User: Which surface of the target, a gelsolin-like domain-containing protein from jawed vertebrates, does this small binder cover?

Target: MPTVVAEAFKNISKSPGLQIWTIEKMEVVPLPPKAYGTFFEGDCYLILSISKTARGTSEALHYWIGKESSQDEQGAAAMYVTQLDDSLGGGPTQYRETQGYESPEFKSYFKSGIL

Starting binder: SEVLKKMRKTRQEMIVFVVDFFILPKNMIKKFIRFLERAAEDSDDEEDRETLRRLIRQFKALLENVRENERRLVEEMQRVLEEIMEAENQ

Structure prediction before any mutation:
């Protein structure tokens, strides 16, 4: 049975850059660009980073779990990051980001820091 | 009921565990595939390239099997969650 792909994932850009989604009412939705870099501890986020390299592109897929987020939201984020990876053909390198212990690569996406 | 709420929270934690558990194996297989692809690009020997292409196909199939197993486990836990949520509403 083909899984219905979340509407937010049907128009994923393959251009270099950053794309961020959050979980609202158990559904994955795009984060407005003005909110990029602000991560509420009560929420969960999915982050796709596409970089241009000499040999093509490099894709990194992070999921970020706020320490005050509900277990329901955390489960949804985990489900949706798997779905997003499938939509991308399983190519991205995956990362679990923990609030307060984010990877250097993740931090590098946000020059002004993470709030 | 509180028992059903606890069961639901436990199952959500299990989903997160499964997804986290599969991150490293998937990343390692992807990294090795990229290594093989680069080796094939750099090789001057067509017989060597064909051997590398065969290995690439095999590791891509392995990755797909791992992704399928992860998906199946997550879907099973989601199905159990739906049963718990139905029981909570009765």
């Amino acid at each position: 049975m083909p899984t219905v792909v979340a509407e937010a994932f049907k128009n994923i850009s393959k251009s270099p850059g950053l794309q961020i989604w959050t979980i609202e009412k158990m559904e994955v939705v795009p984060l407005p660009p003005k909110a990029y870099g602000t991560f509420f501890e009560g929420d969960c986020y999915l982050i796709l980073s596409i970089s241009k390299t000499a040999r093509g592109t490099s894709e990194a897929l992070h999921y970020w779990i706020g320490k005050e987020s509900s277990q329901d939201e955390q489960g949804a984020a985990a489900m949706y990051v798997t779905q997003l990876d499938d939509s991308l053909g399983g190519g991205p390198t995956q990362y679990r980001e923990t609030q307060g212990y984010e990877s250097p690569e993740f931090k590098s996406y946000f020059k002004s820091g993470i709030l | 009921s509180e028992v059903l709420k606890k069961m639901r929270k436990t199952r959500q934690e299990m989903i997160v565990f499964v997804v986290d558990f599969f991150i490293l194996p998937k990343n390692m297989i992807k990294k090795f595939i990229r290594f093989l692809e680069r080796a094939a690009e750099d090789s001057d020997d067509e017989e060597d390239r064909e051997t590398l292409r065969r290995l690439i196909r095999q590791f891509k199939a392995l990755l797909e099997n791992v992704r399928e197993n992860e998906r199946r486990l997550v879907e099973e836990m989601q199905r159990v969650l739906e049963e718990i949520m139905e029981a909570e509403n009765q």

Reply: It covers a helix that carries several acidic residues, the neighboring strands and a glycine-rich loop. The binder's first helix supplies most of the contacts, and its second adds a few. All structures and outcomes here are computed predictions, untested by experiment.

User: Take that binder as the reference. How does it fare with K9→L and I23→M?

Reply: The mutant ranks better and becomes the reference. L9 rests against the target's Q71, which lysine only grazed. I23 lay on the target's Q94 and R96, whereas M23 reaches Y63, Q94 and Y95. Flexible methionine may fit this partly aromatic patch more closely, though either substitution could explain the gain.

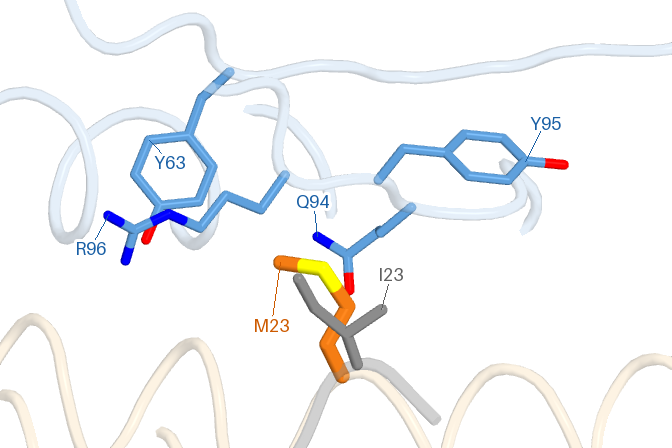
Binder I23→M near target Y63, Q94, Y95 and R96, with the old side chain gray, the new one orange and target residues blue. In every panel, a dashed line is a polar contact in that particular model; the text follows the consensus of the predictions, so the two can differ.

User: What about D20→E with R38→K?

Reply: It ranks far worse. E20 keeps aspartate's hydrogen bond to the target's Y63 and salt bridge to R96, while K38 loses arginine's contact with the target's R55. Farther off, the binder's Q12 and K26 lose hydrogen bonds, so the longer acid may preserve its own partners by shifting the helix.

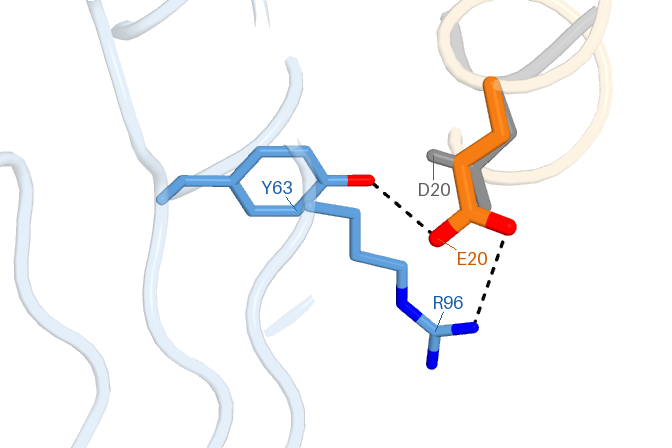
Binder D20→E beside target Y63 and R96.

User: Suppose Q12→N, K30→F and E70→G come together.

Reply: This is a far poorer predicted binder, with no reliable placement on the target. In the reference, Q12 hydrogen-bonds to the target's D72, K30 pairs with its D85 and binds the loop backbone, and E70 just brushes its T82. Phenylalanine cannot make lysine's polar bonds and glycine tends to weaken helices, but the causes cannot be separated.

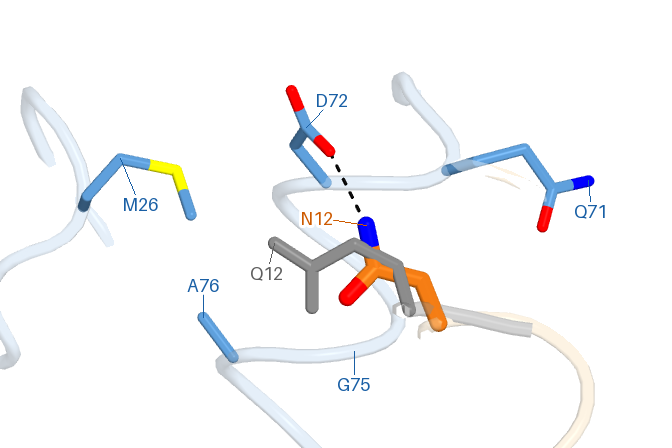
Binder Q12→N among target M26, Q71, D72, G75 and A76.

User: And D42→H plus R67→E?

Reply: The pair ranks far worse. R67 formed a salt bridge with the target's D86, and glutamate instead puts negative charge beside both D85 and D86, making repulsion a likely cause. Position 42 also loses its faint contact with the target's R55, and the binder's E41 loses its bridge to that arginine.

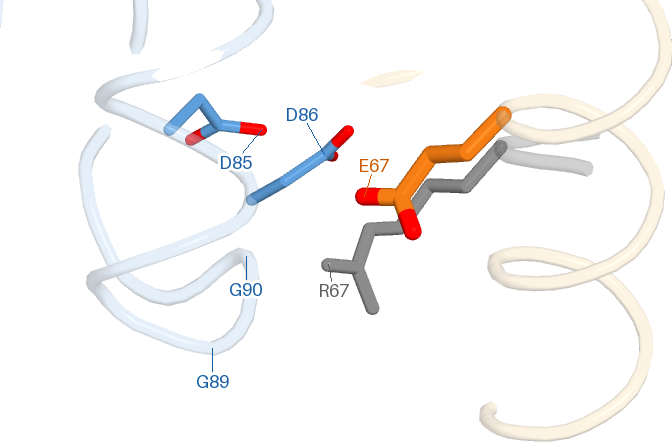
Binder R67→E near target D85, D86, G89 and G90.

User: How does Q12→N do alongside Q78→K?

Reply: It ranks worse. K78 lies against the target's M79, as glutamine did. N12 still hydrogen-bonds to the target's D72 and touches Q71 and G75, but no longer nestles against D72. The shorter amide may fill this spot less well.

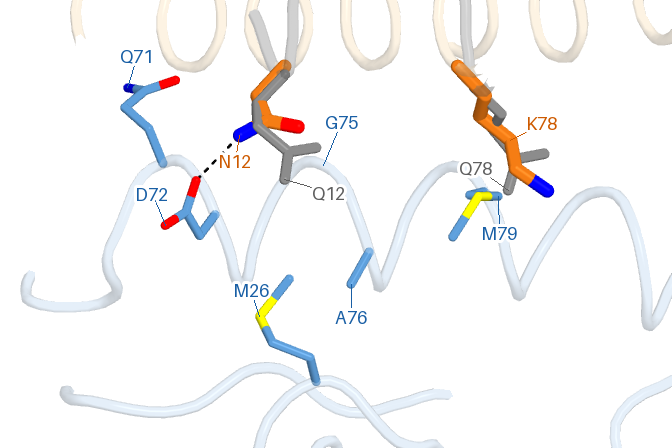
Binder Q12→N and Q78→K with target M26, Q71, D72, G75, A76 and M79.

User: What happens with L9→E and E70→G?

Reply: The result is a far poorer predicted binder. Neither new residue holds a contact, so leucine's hold on the target's Q71 is gone, and the binder's R8 and Q12 lose their bonds to the target's D72. An acid near D72 may unsettle this end, and glycine may loosen the second helix.

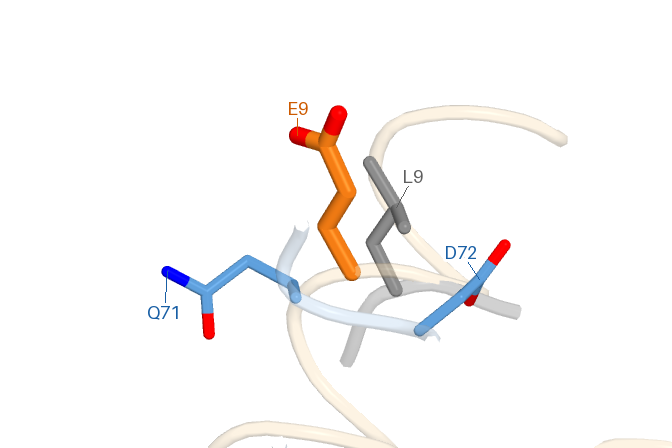
Binder L9→E beside target Q71 and D72.

User: Consider E37→Q, L63→H and E70→R.

Reply: This mutant ranks better, and all three carry into the new reference. Where E70 only skimmed the target's T82, arginine lies against it, forms a salt bridge with D85 and hydrogen-bonds to Q94. H63 meets the target's G90, which leucine did not, while position 37 stays out of contact. Positive charge facing the acidic helix is a plausible contributor, though it is not isolated.

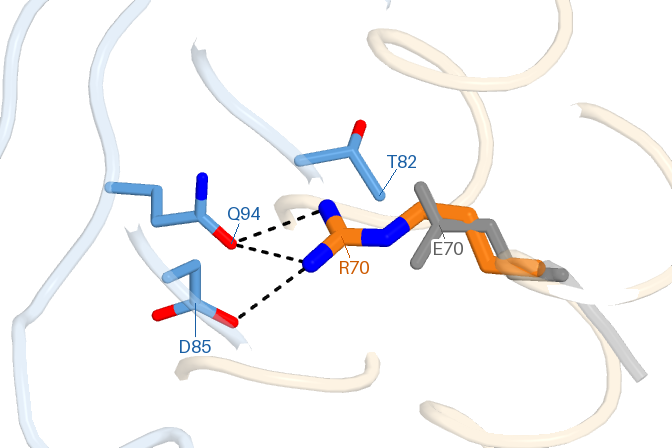
Binder E70→R with target T82, D85 and Q94.

User: What do D20→Y, R38→K and Q78→R do?

Reply: They rank far worse, and the predicted binding position becomes uncertain. The reference has D20 bonded to the target's Y63 and R96, R38 against its R55, and Q78 against its M79. Tyrosine gives up the charge that pairs with R96 and may be too bulky there.

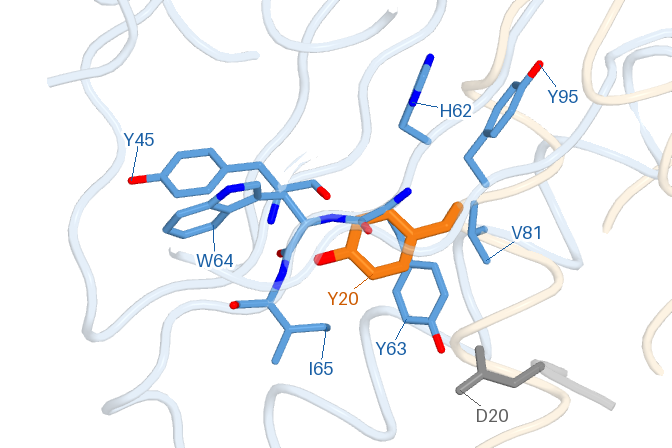
Binder D20→Y, overlaid on the reference pose, near target Y45, H62, Y63, W64, I65, V81 and Y95.

User: How about L9→T with V19→N?

Reply: That makes a poorer predicted binder. Threonine only grazes the target's Q71, where leucine sat firmly. N19 keeps valine's contact with the target's A78 and adds hydrogen bonds to Y63 and T82. Those bonds may not repay the cost of taking an amide out of water, or the loss may lie at position 9.

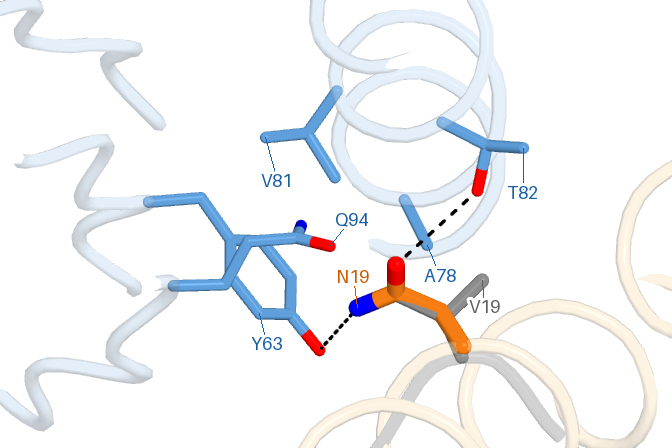
Binder V19→N among target Y63, A78, V81, T82 and Q94.

User: And V3→L with Q12→N?

Reply: It ranks far worse. Position 3 has no lasting target contact either way. N12 again keeps the hydrogen bond to the target's D72 but loses the close fit against it. The recurring losses suggest that glutamine's length matters, although so small a contact change does not explain a drop this large.

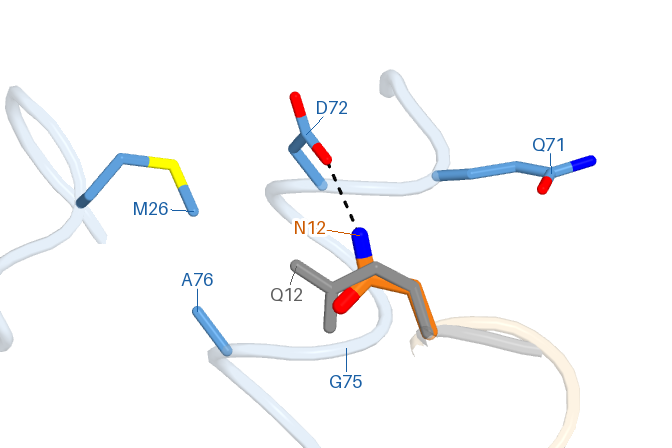
Binder Q12→N near target M26, Q71, D72, G75 and A76.

User: Where do V16→I, D20→F and K30→R land?

Reply: They rank far worse than the reference. I16 adds the target's G75 to valine's contact with Q74, and R30 keeps lysine's bond to the target's G91 backbone but leaves P92. F20 lies against the target's Y63 and R96 without aspartate's hydrogen bond or salt bridge, which is probably the costliest change.

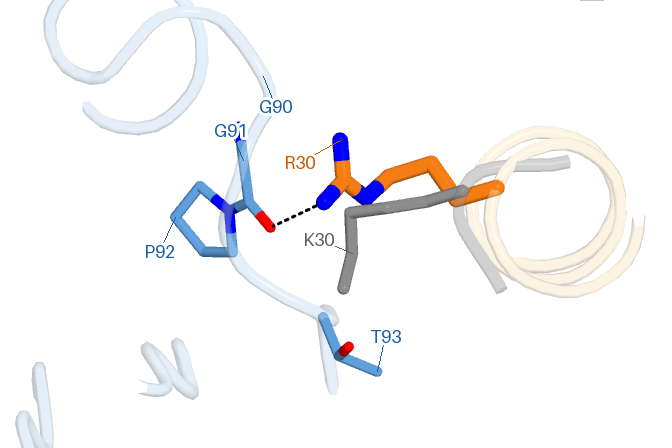
Binder K30→R beside target G90, G91, P92 and T93.

User: What about M23→N and E75→L?

Reply: This mutant is a poorer predicted binder. Methionine spanned the target's Y63, Q94, Y95 and R96, but the short, polar asparagine reaches only Q94. Leucine cannot make E75's hydrogen bond to the target's T3 and loses touch with it. Either loss could contribute.

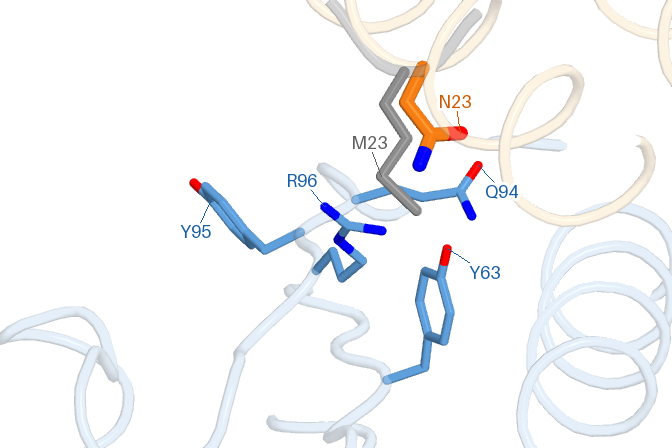
Binder M23→N with target Y63, Q94, Y95 and R96.

User: Take V19→E, D20→N and R38→Q.

Reply: The combination ranks far worse and has no dependable docked arrangement. It puts a charge where valine met the target's A78, neutralizes the partner of the target's R96, and replaces the arginine lying against its R55. The first two look chemically costly, but that is an inference from the reference's contacts.

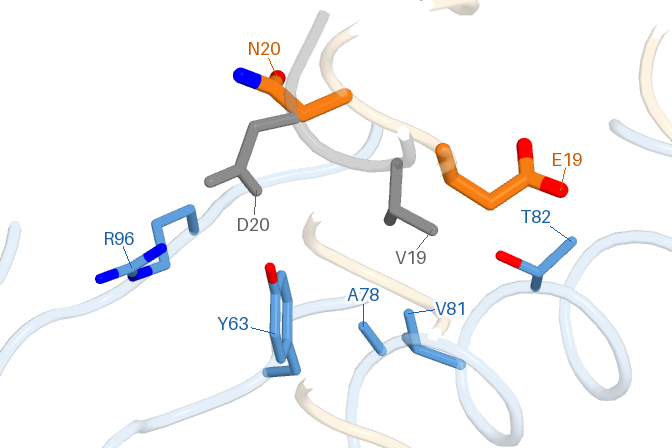
Binder V19→E and D20→N, overlaid on the reference pose, near target Y63, A78, V81, T82 and R96.

User: How do P25→I and K30→L fare?

Reply: They give a better predicted binder, which becomes the reference. Position 25 makes no stable target contact, but replacing a proline may steady the first helix. L30 gives up lysine's bond to the target's G91 backbone and only brushes that loop, while the binder's R34 and H63 gain hydrogen bonds to the target's T93 and G90. Improved helix geometry could be responsible, though neither substitution is tested alone.

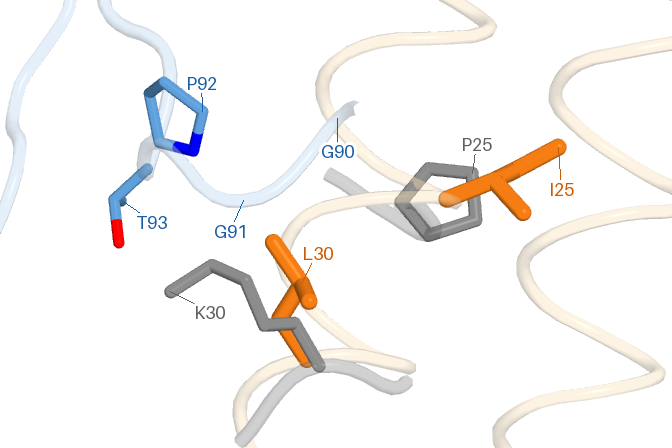
Binder K30→L and P25→I with target G90, G91, P92 and T93.

User: What comes of L9→V, E13→S and E75→Q?

Reply: The ranking is about the same, so the reference stays. V9 settles on the target's Q71, which L9 now only grazes, while S13 largely gives up glutamate's contact there. Q75 loses the hydrogen bond to the target's T3. These peripheral contacts seem dispensable, or the changes offset one another.

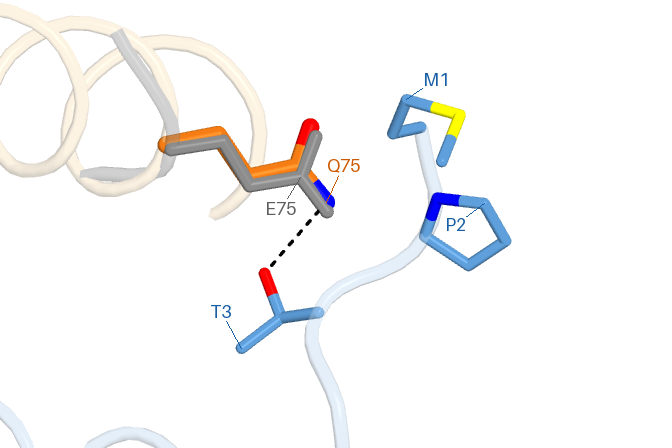
Binder E75→Q near target M1, P2 and T3.

User: And R34→N with E64→L?

Reply: It ranks about level, and neither is kept. R34 hydrogen-bonded to the target's G91 backbone and T93, whereas asparagine merely skims R55. Position 64 loses a faint contact with the target's G89. Arginine's bonds apparently add little, perhaps because water competes for them.

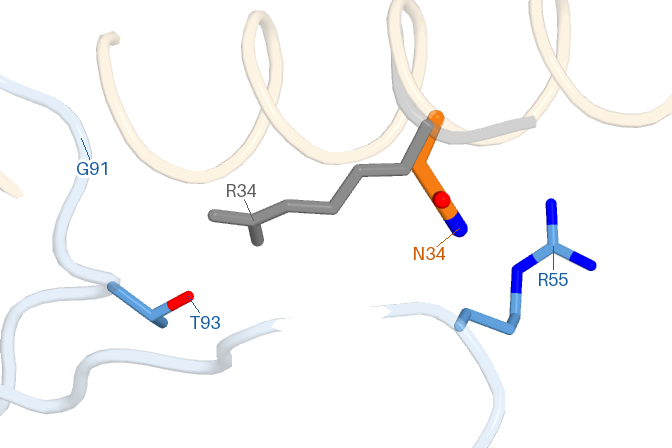
Binder R34→N with target R55, G91 and T93.

User: What about E13→K and E41→D?

Reply: The ranking is essentially unchanged, as is the reference. K13 lies on the target's Q71 as glutamate did, and D41 preserves the salt bridge to its R55. Position 13 seems to tolerate either charge, and position 41 either acid.

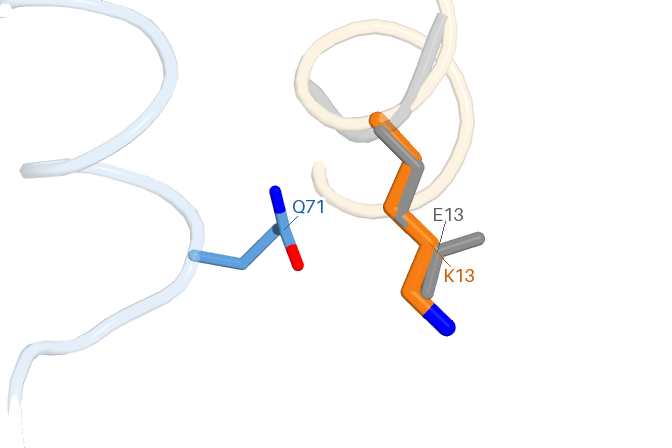
Binder E13→K beside target Q71.

User: Suppose R8→N, E13→S and H63→Q are combined.

Reply: That mutant ranks far worse. N8 trades a salt bridge with the target's D72 for a hydrogen bond, and the binder's Q12 loses its own bond to D72. Q63 loses histidine's bond to the target's G90 backbone. S13 hydrogen-bonds to the target's Q71 and was tolerated earlier, so positions 8 and 63 are likelier causes.

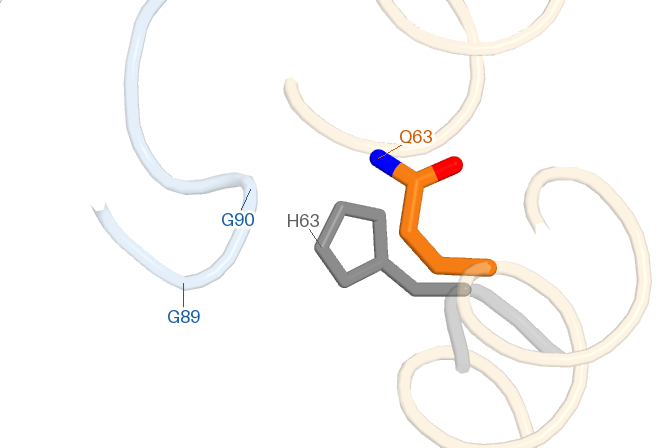
Binder H63→Q near target G89 and G90.

User: How does E13→H do with M23→F?

Reply: It ranks worse. H13 keeps the contact with the target's Q71 and adds a hydrogen bond, while F23 keeps methionine's partners, the target's Y63, Q94 and Y95, and adds V81. The added contacts do not explain the decline, though a rigid ring may fit less comfortably than methionine.

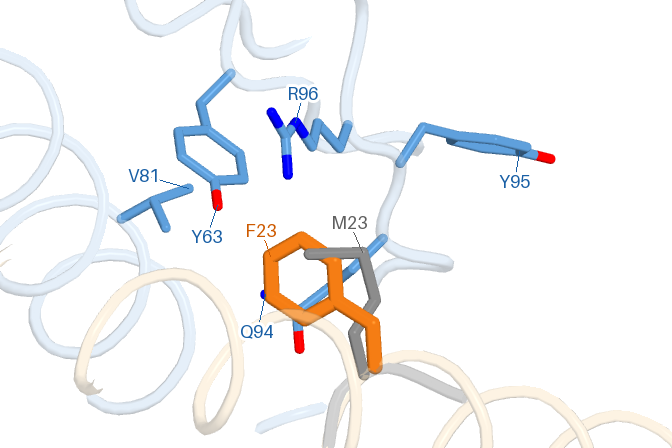
Binder M23→F among target Y63, V81, Q94, Y95 and R96.

User: Which design is best overall?

Reply: The one carrying K9→L, I23→M, P25→I, K30→L, E37→Q, L63→H and E70→R. It ranks far better than the start, and its interface is predicted with confidence.

Final binder: SEVLKKMRLTRQEMIVFVVDFFMLIKNMILKFIRFLQRAAEDSDDEEDRETLRRLIRQFKALHENVRENRRRLVEEMQRVLEEIMEAENQ

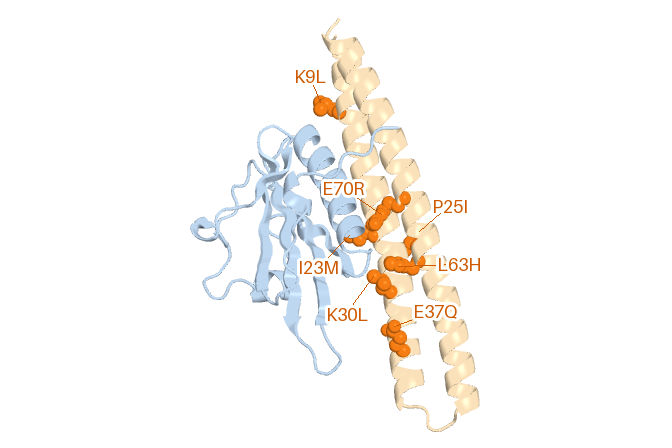
The whole final complex, with the target pale blue, the binder pale orange and side chains that differ from the start as orange spheres.

User: So what does this target want from a binder?

Reply: The predictions favor positive charge facing the target's acidic helix: binder R8 at D72, and K26, R67 and R70 around D85 and D86. They also favor binder Q12 against the target's D72, a short acid at position 20 for its Y63 and R96, and histidine at 63 for its G90. Between these polar anchors they favor the binder's nonpolar V19 on the target's A78 and flexible M23 across Y63, Q94 and Y95, carried on a helix without proline at 25. Binder positions 13, 34 and 64 appear more forgiving.

They disfavor acids at binder positions 9 and 67, glycine at 70, asparagine at 12, and asparagine or phenylalanine at 23. Every mutant replacing D20 ranks far worse, as does every one replacing R38, though the R38 changes always accompany a D20 change. Since substitutions always come in groups, each single-position preference remains an inference.